The target was a protein from Hyphomicrobiales annotated as dihydroorotate dehydrogenase, possibly a single domain of it. Its site spanned helices, strands and loops, and was met by the heavy and light chains of an antibody Fv.

Target sequence: MTLIFKIVPRTMWQEAVDAGVFKGAPIDLTDGFIHFSTAQQVRETAAKHFSGQTDLLLAAFDAETLGEALIWEPSRGGALFPHLYDDLRPGDAIWVRELPLSDKGTHVFPELDG

Starting Fv: VH: QVQLQESGPGLVAPSQSLSITCTVSGFSIKYVNVNWVRQPPGKGLEWLGMIMYKDRKSYNSALKSRLSISKDNSKSQVFLKMNSLHTDDTARYYCARFVSFSWDYWGQGTTLTVSS VL: DIVLTQSPASLSASVGETVTITCRASGNIGIYLAWYQQKQGKSPQLLVYYADELEDGVPSRFSGSGSGTQYSLKINSLQPDDFGSYYCQHSFELPLTFGGGTKLEIK

In silico complex, binder last:
Amino acid sequence: MTLIFKIVPRTMWQEAVDAGVFKGAPIDLTDGFIHFSTAQQVRETAAKHFSGQTDLLLAAFDAETLGEALIWEPSRGGALFPHLYDDLRPGDAIWVRELPLSDKGTHVFPELDG
Amino acid sequence: QVQLQESGPGLVAPSQSLSITCTVSGFSIKYVNVNWVRQPPGKGLEWLGMIMYKDRKSYNSALKSRLSISKDNSKSQVFLKMNSLHTDDTARYYCARFVSFSWDYWGQGTTLTVSS
Amino acid sequence: DIVLTQSPASLSASVGETVTITCRASGNIGIYLAWYQQKQGKSPQLLVYYADELEDGVPSRFSGSGSGTQYSLKINSLQPDDFGSYYCQHSFELPLTFGGGTKLEIK
Repeated sequence: MTLIFKIVPRTMWQEAVDAGVFKGAPIDLTDGFIHFSTAQQVRETAAKHFSGQTDLLLAAFDAETLGEALIWEPSRGGALFPHLYDDLRPGDAIWVRELPLSDKGTHVFPELDG
Repeated sequence: QVQLQESGPGLVAPSQSLSITCTVSGFSIKYVNVNWVRQPPGKGLEWLGMIMYKDRKSYNSALKSRLSISKDNSKSQVFLKMNSLHTDDTARYYCARFVSFSWDYWGQGTTLTVSS
Repeated sequence: DIVLTQSPASLSASVGETVTITCRASGNIGIYLAWYQQKQGKSPQLLVYYADELEDGVPSRFSGSGSGTQYSLKINSLQPDDFGSYYCQHSFELPLTFGGGTKLEIK
């Protein structure tokens, strides 16, 4: 099992749960795929793309169950990132946990292992 | 290495339809999004739409009823079709590659003139 | 739709001057703003992405800044090759929209 992570606002995730499908955050729709991060990438993702945001969730998925639509592609920095070229089922999440903002302005991550 | 090139009819009468072809090289259009943008003479840029993996599409809502974007992965070609042309559709039409939230490569553009 | 308002619409400056172009978004677009340069008769070229990151090959006299709703493109020590039009563009959500442009003319 290879875990990959999606950072998402609570309200957006709840809407996806209610609908039974997550089609992507607005920035996912502009790029045409759902962005994920690995355990090694997700702290940088939070710092760059979610700085200062509160009421976030961290959703973990098994990369191996997402099938052929999950493509590992280099970003402008050269590192490979998991991109899902399909809709995502919220019910396939391995777990969903809080991603709170600390008093220091950084997000506090739960255990990222399975 | 990465190149995009538009080709189109140049001059078309009002109310007619047109097709503009974007031919690419140096990357695969199977996964990478290709966008269409136009620029009327002396004016700014306007996003028209994009085509993505599995032929998923998004269009500028103001033009959606008249636009159709398609592609042929094997020929490395993306197509823009516009129906019910108006003189206001006179513009330079670009295709561009969309990667990491920006257009890093643009074609040279092709001019469409809509006139009797 | 998110509207991007650029200012000024046009400006003239001399070689060696520093100029600043601004872009204001009608809603929070975070870091998802890019800047393009378009020389007369040419296609746009990417200068800045993620609000402040320079595309490879862009001279360091160009710099982007801003977040949220307020963004700037600064050109230090203006060169003759820098005249043309400049556009901001957001990619925060669909539809993608551009600012109205800024025409930079060399005195």

All structures and outcomes here were predicted by a model, not measured, and real binding may differ. Numbering is sequential along each chain. Binder residues are marked heavy or light, and unmarked residues belong to the target. Each variant was compared with its parent, the best design up to then.

The first variant paired light I31T with light F92V. The isoleucine had rested on K48, while the phenylalanine only grazed P26, I27 and T30. It ranked worse and was dropped. The threonine hydrogen-bonded to H49 and the valine stayed peripheral, so the new bond may not have repaid the lost packing.

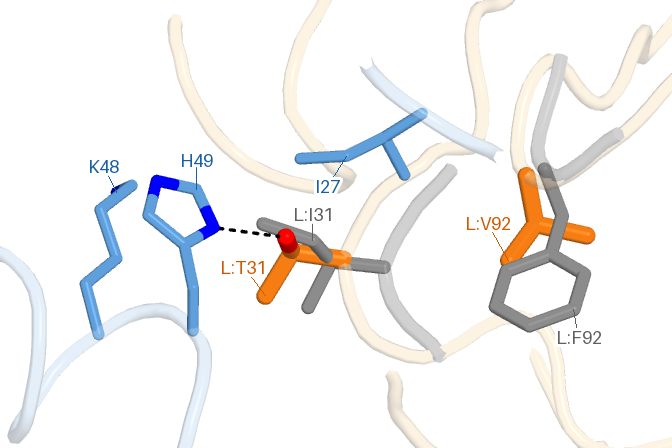
Light I31T and F92V near I27, K48 and H49, with old side chains gray, new ones orange and target residues blue. In every panel, a dashed line is a polar contact in that particular model; only those that persist from model to model count as bonds in the text.

Heavy S100D, light E53D and light L94P changed a serine against R76, a glutamate paired with K48 and a leucine on L29 and T30. Predicted binding was about the same, and the parent stayed. The aspartates formed salt bridges with R76 and K48 respectively, but proline kept little contact. Lost hydrogen bonds to T30 and D31 may have offset any gain.

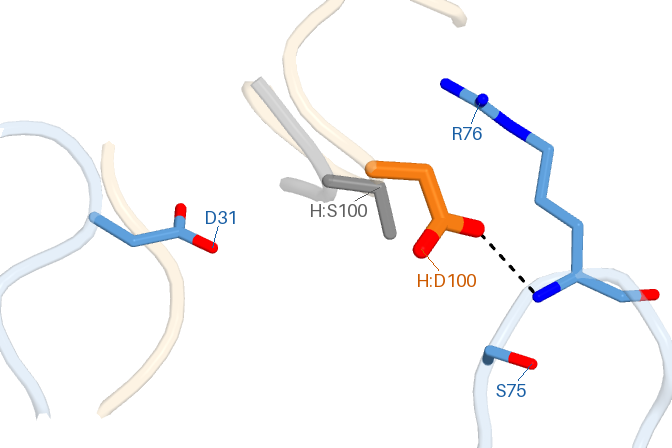
Heavy S100D beside D31, S75 and R76.

Heavy F98L and F101L replaced two CDR-H3 rings, the first lying on T30 and D31, the second on I27, D31 and H35. This variant was predicted to bind more tightly and became the parent. Heavy L98 touched T30, while heavy L101 covered I27, T30 and D31 and kept its backbone bond to D31. Smaller hydrophobic side chains probably fitted this helix better, though neither mutation was tested alone.

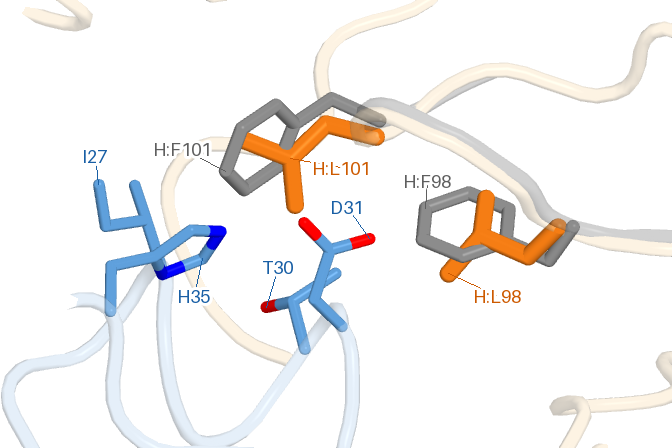
Heavy F98L and F101L with I27, T30, D31 and H35.

Heavy S100L and light E55W altered a packing contact and a salt bridge at R76, and light Y32H replaced a tyrosine that lay on I27 and hydrogen-bonded to H49. The variant ranked far worse. The model could not place it reliably, so its contacts offered no explanation.

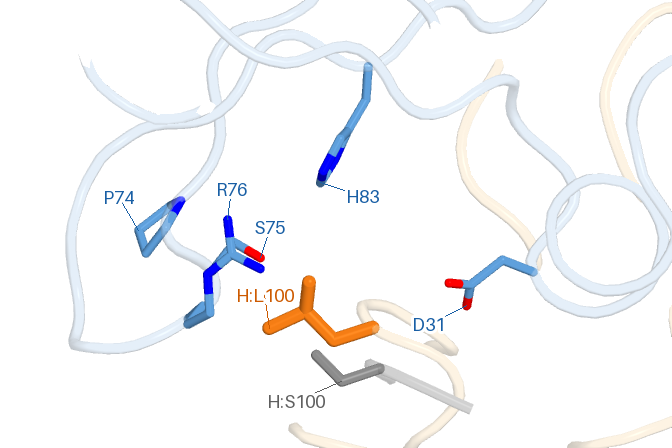
Heavy S100L with D31, P74, S75, R76 and H83.

Heavy L101F, heavy S102K and light L94T changed the leucine on I27, T30 and D31, a serine bonded to R76, and a leucine that now only brushed T30. The result was a poorer predicted binder. The ring reached H35 again and the threonine remained marginal, but several R76 contacts vanished, perhaps because lysine brought positive charge near the arginine.

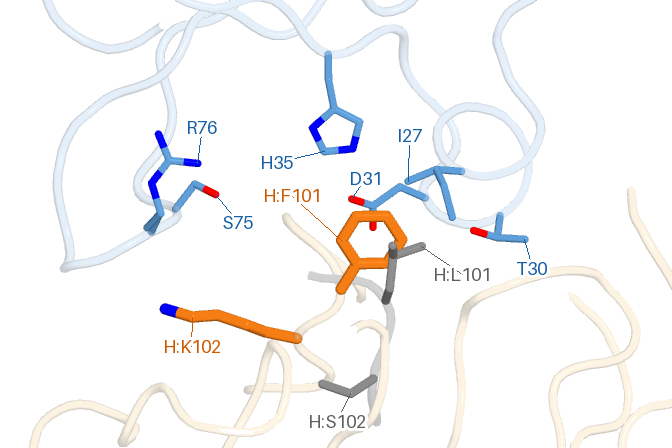
Heavy L101F and S102K near I27, D31, H35, S75 and R76.

Heavy R56G and light Y49L replaced an arginine paired with D87 and a framework tyrosine against R76. Predicted binding was much weaker. Leucine still met R76, whereas glycine made no lasting contact. The missing salt bridge, a looser loop or the loss of the ring could each have contributed.

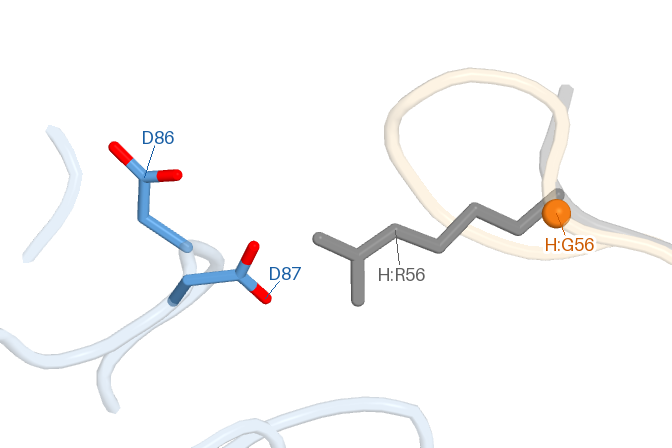
Heavy R56G beside D86 and D87.

In CDR-L3, light F92L, L94H and L96T changed two marginal residues and, at light 96, a leucine on T30. The variant ranked about level with the parent and was not kept. Histidine picked up T30 as threonine let go, and the new leucine stayed marginal, suggesting an even trade.

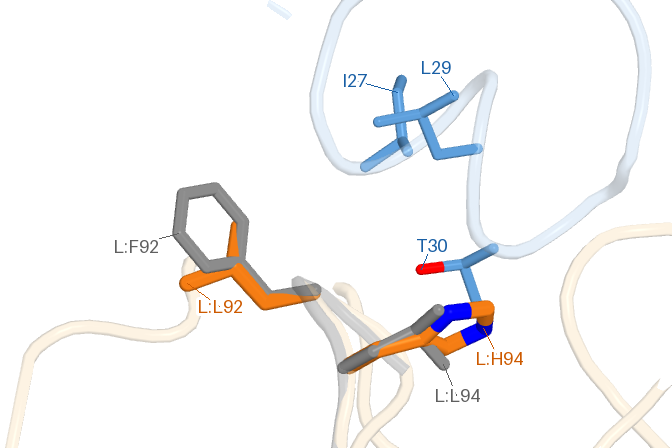
Light F92L and L94H near I27, L29 and T30.

Light E55R reversed the charge of a salt-bridge partner of R76, while light F92L again replaced the ring skimming P26, I27 and T30. The pair was inferior by the score. The new arginine found no stable partner, and heavy V99, S100 and S102 all lost contacts with R76. Repulsion seemed the likelier cause, since light F92L had been tolerated in the previous variant.

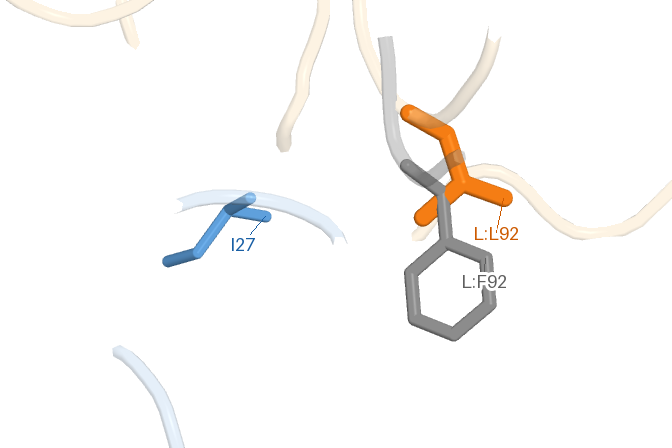
Light F92L next to I27.

Heavy Y53N and light Y50K replaced one tyrosine on Y85 and another on K48 and H49. They were predicted to impair binding severely, and no dependable pose emerged. Losing two broad packing surfaces and putting a lysine near K48 were plausible but unconfirmed causes.

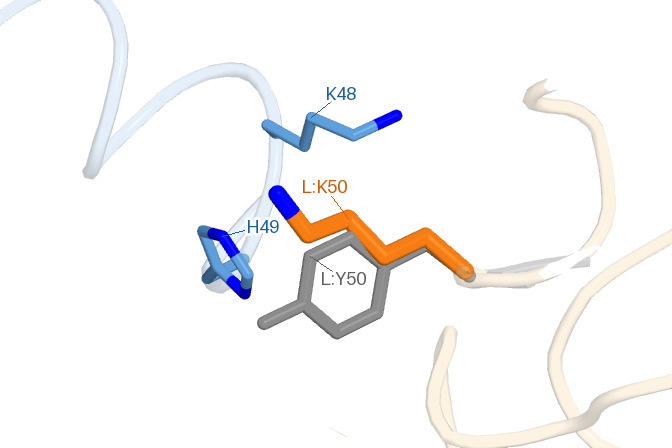
Light Y50K with K48 and H49, the variant overlaid on the parent's pose.

Heavy Y31R, light E53D and light F92Y changed a tyrosine on I71 and Y85, the glutamate paired with K48, and the loosely placed ring near P26. The variant ranked better, and all three were carried forward. Arginine kept the packing and added a salt bridge to E73, aspartate held K48, and the new tyrosine settled on P26 with a backbone-to-backbone bond to I27. Together these apparently outweighed lost salt bridges to D86 and D87.

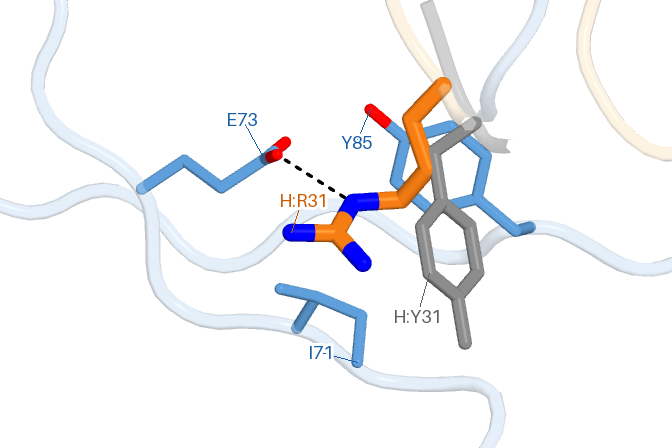
Heavy Y31R with I71, E73 and Y85.

Heavy L101Y and light Y49A replaced the leucine on I27, T30 and D31 and the tyrosine on R76. This was a far poorer predicted binder. The new tyrosine hydrogen-bonded to H35 but left T30. Alanine still touched R76, though heavy V99 lost its backbone bond there. Too much bulk at the helix and too little cover for R76 may both have mattered.

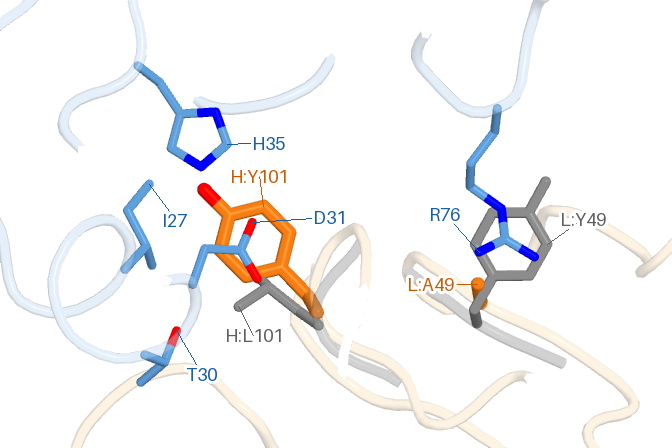
Heavy L101Y and light Y49A near I27, T30, D31, H35 and R76.

Heavy L98H, light Y92E and light L94M changed a leucine on T30, the tyrosine on P26 and a leucine at the fringe of L29 and T30. The variant ranked far worse. In a shifted pose, histidine bonded to D31 and methionine met T30, but glutamate hardly engaged and R76 lost contacts. This patch may have needed hydrophobic packing more than extra polar groups.

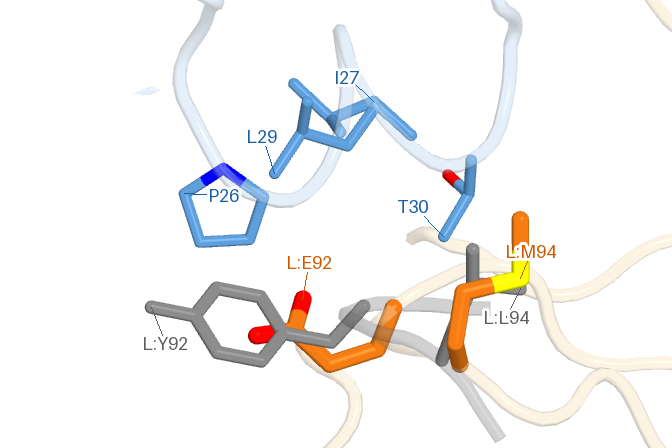
Light Y92E and L94M beside P26, I27, L29 and T30.

Heavy L101F, light I31V and light Y49M altered residues lying on the I27–D31 helix, on K48 and H49, and on R76, respectively. The variant was predicted to bind more weakly. Phenylalanine again exchanged T30 for H35, the shorter valine scarcely reached its partners, and methionine stayed on R76. Several small losses of fit probably added up.

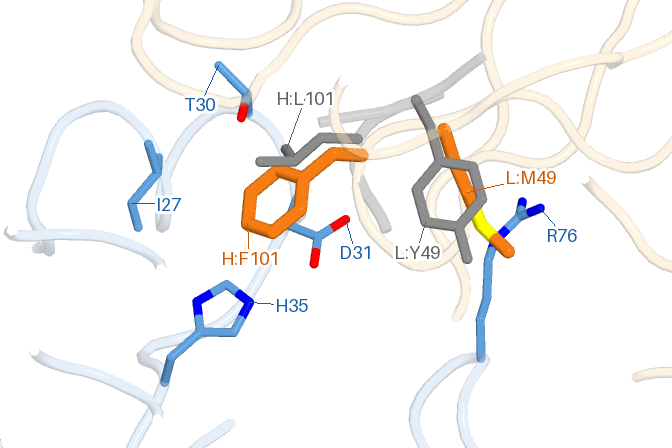
Heavy L101F and light Y49M with I27, T30, D31, H35 and R76.

Heavy S100R and light Y92F replaced the serine against R76 and the tyrosine at P26 and I27. They were far inferior by the score. Arginine lay against S75 and R76, and R76 lost its bonds to heavy V99, heavy S102 and light E55, which pointed to charge repulsion. Phenylalanine kept P26 but lacked the backbone bond to I27.

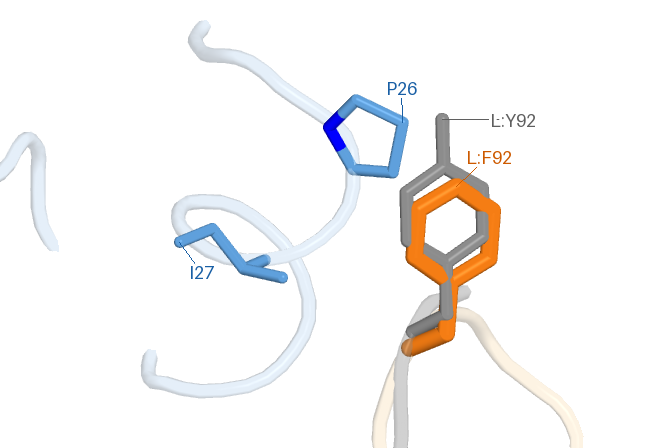
Light Y92F near P26 and I27.

Heavy Y53R, light Y32F and light E93D changed the tyrosine on Y85, the tyrosine bonded to H49 and a glutamate just reaching P26 and T30. Predicted binding fell sharply. Arginine gained bonds to G32, D86 and D87, and aspartate met P26. However, phenylalanine could not hydrogen-bond to H49 and light Y50 came off K48 and H49, losses that likely outweighed the gains.

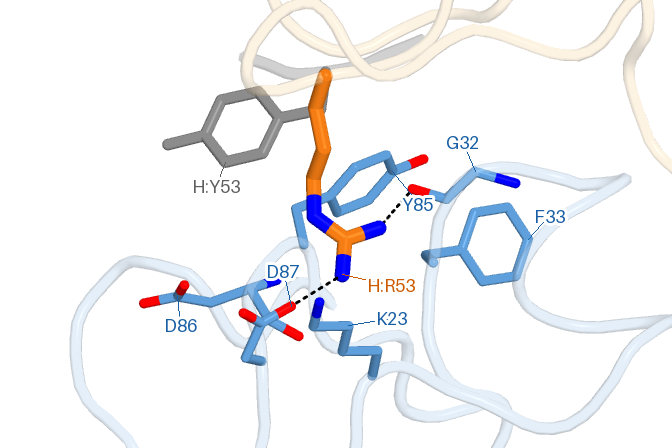
Heavy Y53R near G32, Y85, D86 and D87, with the parent overlaid on the new pose.

Heavy S102Y, heavy D104P and light L94Y replaced the serine bonded to R76, an aspartate at that arginine's edge and the leucine grazing L29 and T30. The variant ranked worse. The pose moved, with heavy Y102 on P74, light Y94 bonded to the backbone of L29 and T30, and proline out of steady contact. Lost hydrogen bonds to R76 were again a plausible cost.

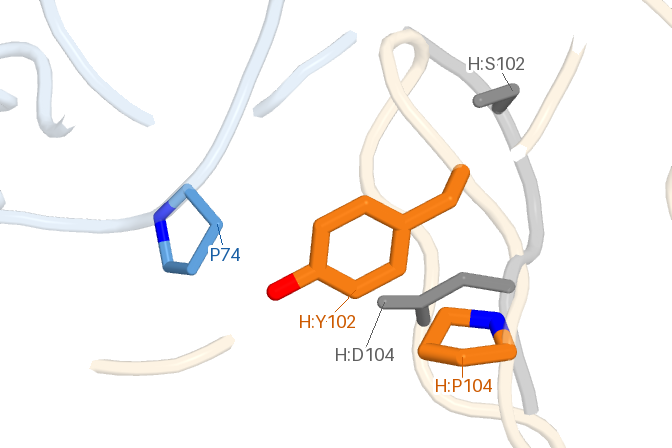
Heavy S102Y and D104P near P74, with the parent overlaid on the new pose.

Heavy S100D, light G30F and light L94P changed the serine on R76, a glycine with no lasting contact and the same fringe leucine. They were predicted to improve binding and gave the new parent. Aspartate hydrogen-bonded to S75 and the R76 backbone, phenylalanine reached Q53, and proline only brushed T30. The aspartate and proline had appeared in an earlier neutral variant, which hinted at a role for the new ring, but the parent had differed.

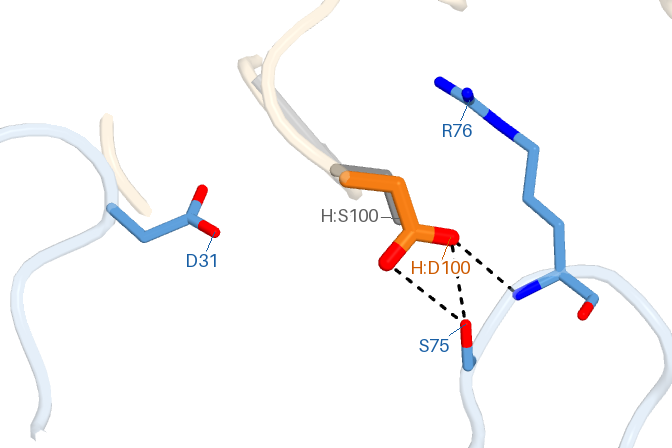
Heavy S100D with D31, S75 and R76.

Heavy R31L, light D53L and light E93Q replaced the arginine on I71 and Y85, the aspartate paired with K48 and the glutamate skirting P26 and T30. The variant was a poorer predicted binder. Both leucines packed against the same partners and glutamine stayed peripheral, so the lost K48 salt bridge was a likely contributor.

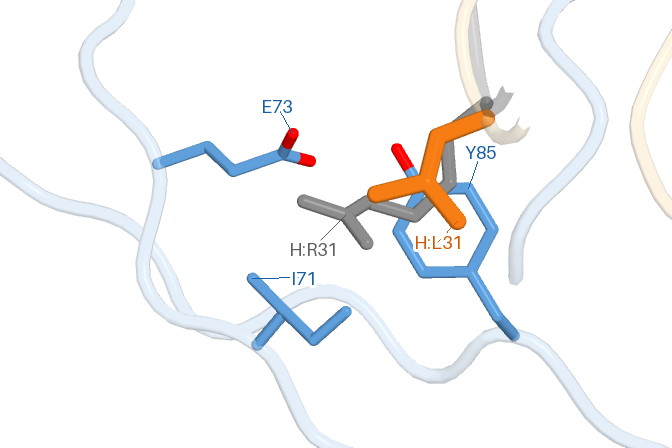
Heavy R31L beside I71, E73 and Y85.

The best design carried heavy Y31R, F98L, S100D and F101L with light G30F, E53D, F92Y and L94P. It ranked far better than the start, and its interface was predicted with confidence.

Final Fv: VH: QVQLQESGPGLVAPSQSLSITCTVSGFSIKRVNVNWVRQPPGKGLEWLGMIMYKDRKSYNSALKSRLSISKDNSKSQVFLKMNSLHTDDTARYYCARLVDLSWDYWGQGTTLTVSS VL: DIVLTQSPASLSASVGETVTITCRASGNIFIYLAWYQQKQGKSPQLLVYYADDLEDGVPSRFSGSGSGTQYSLKINSLQPDDFGSYYCQHSYEPPLTFGGGTKLEIK

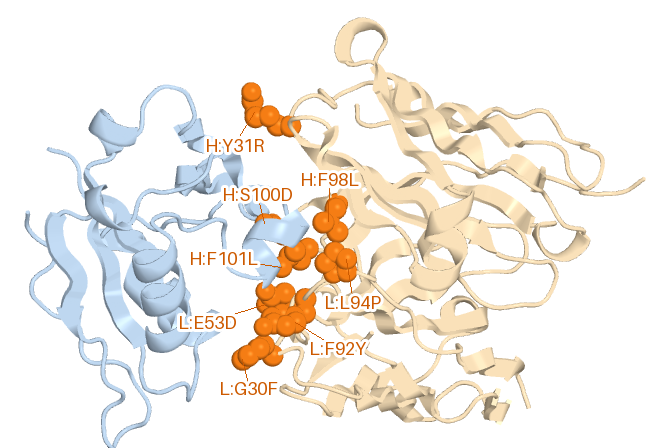
The final complex, with the target pale blue, the binder pale orange and side chains changed from the start as orange spheres.

Overall, the predictions favored a binder that held three main patches, though mutations always came in groups and individual roles remained inferences. Around R76 they favored acidic or small polar partners (heavy D100, heavy S102, light E55) and the ring of light Y49. Along P26–D31 they favored leucines at heavy 98 and 101, with tyrosine at light 92. At K48 and H49 they favored acids at light 52 and 53, tyrosines at light 32 and 50, and isoleucine at light 31. At the rim, large side chains supplied packing: heavy R31 and Y53 on Y85, and light F30 on Q53.

The changes to avoid were positive charge near R76, aromatic rings at heavy 101, larger residues at heavy 102, and removal of the tyrosines or acids around K48, H49 and R76. New polar contacts elsewhere generally did not make up for disturbing these patches.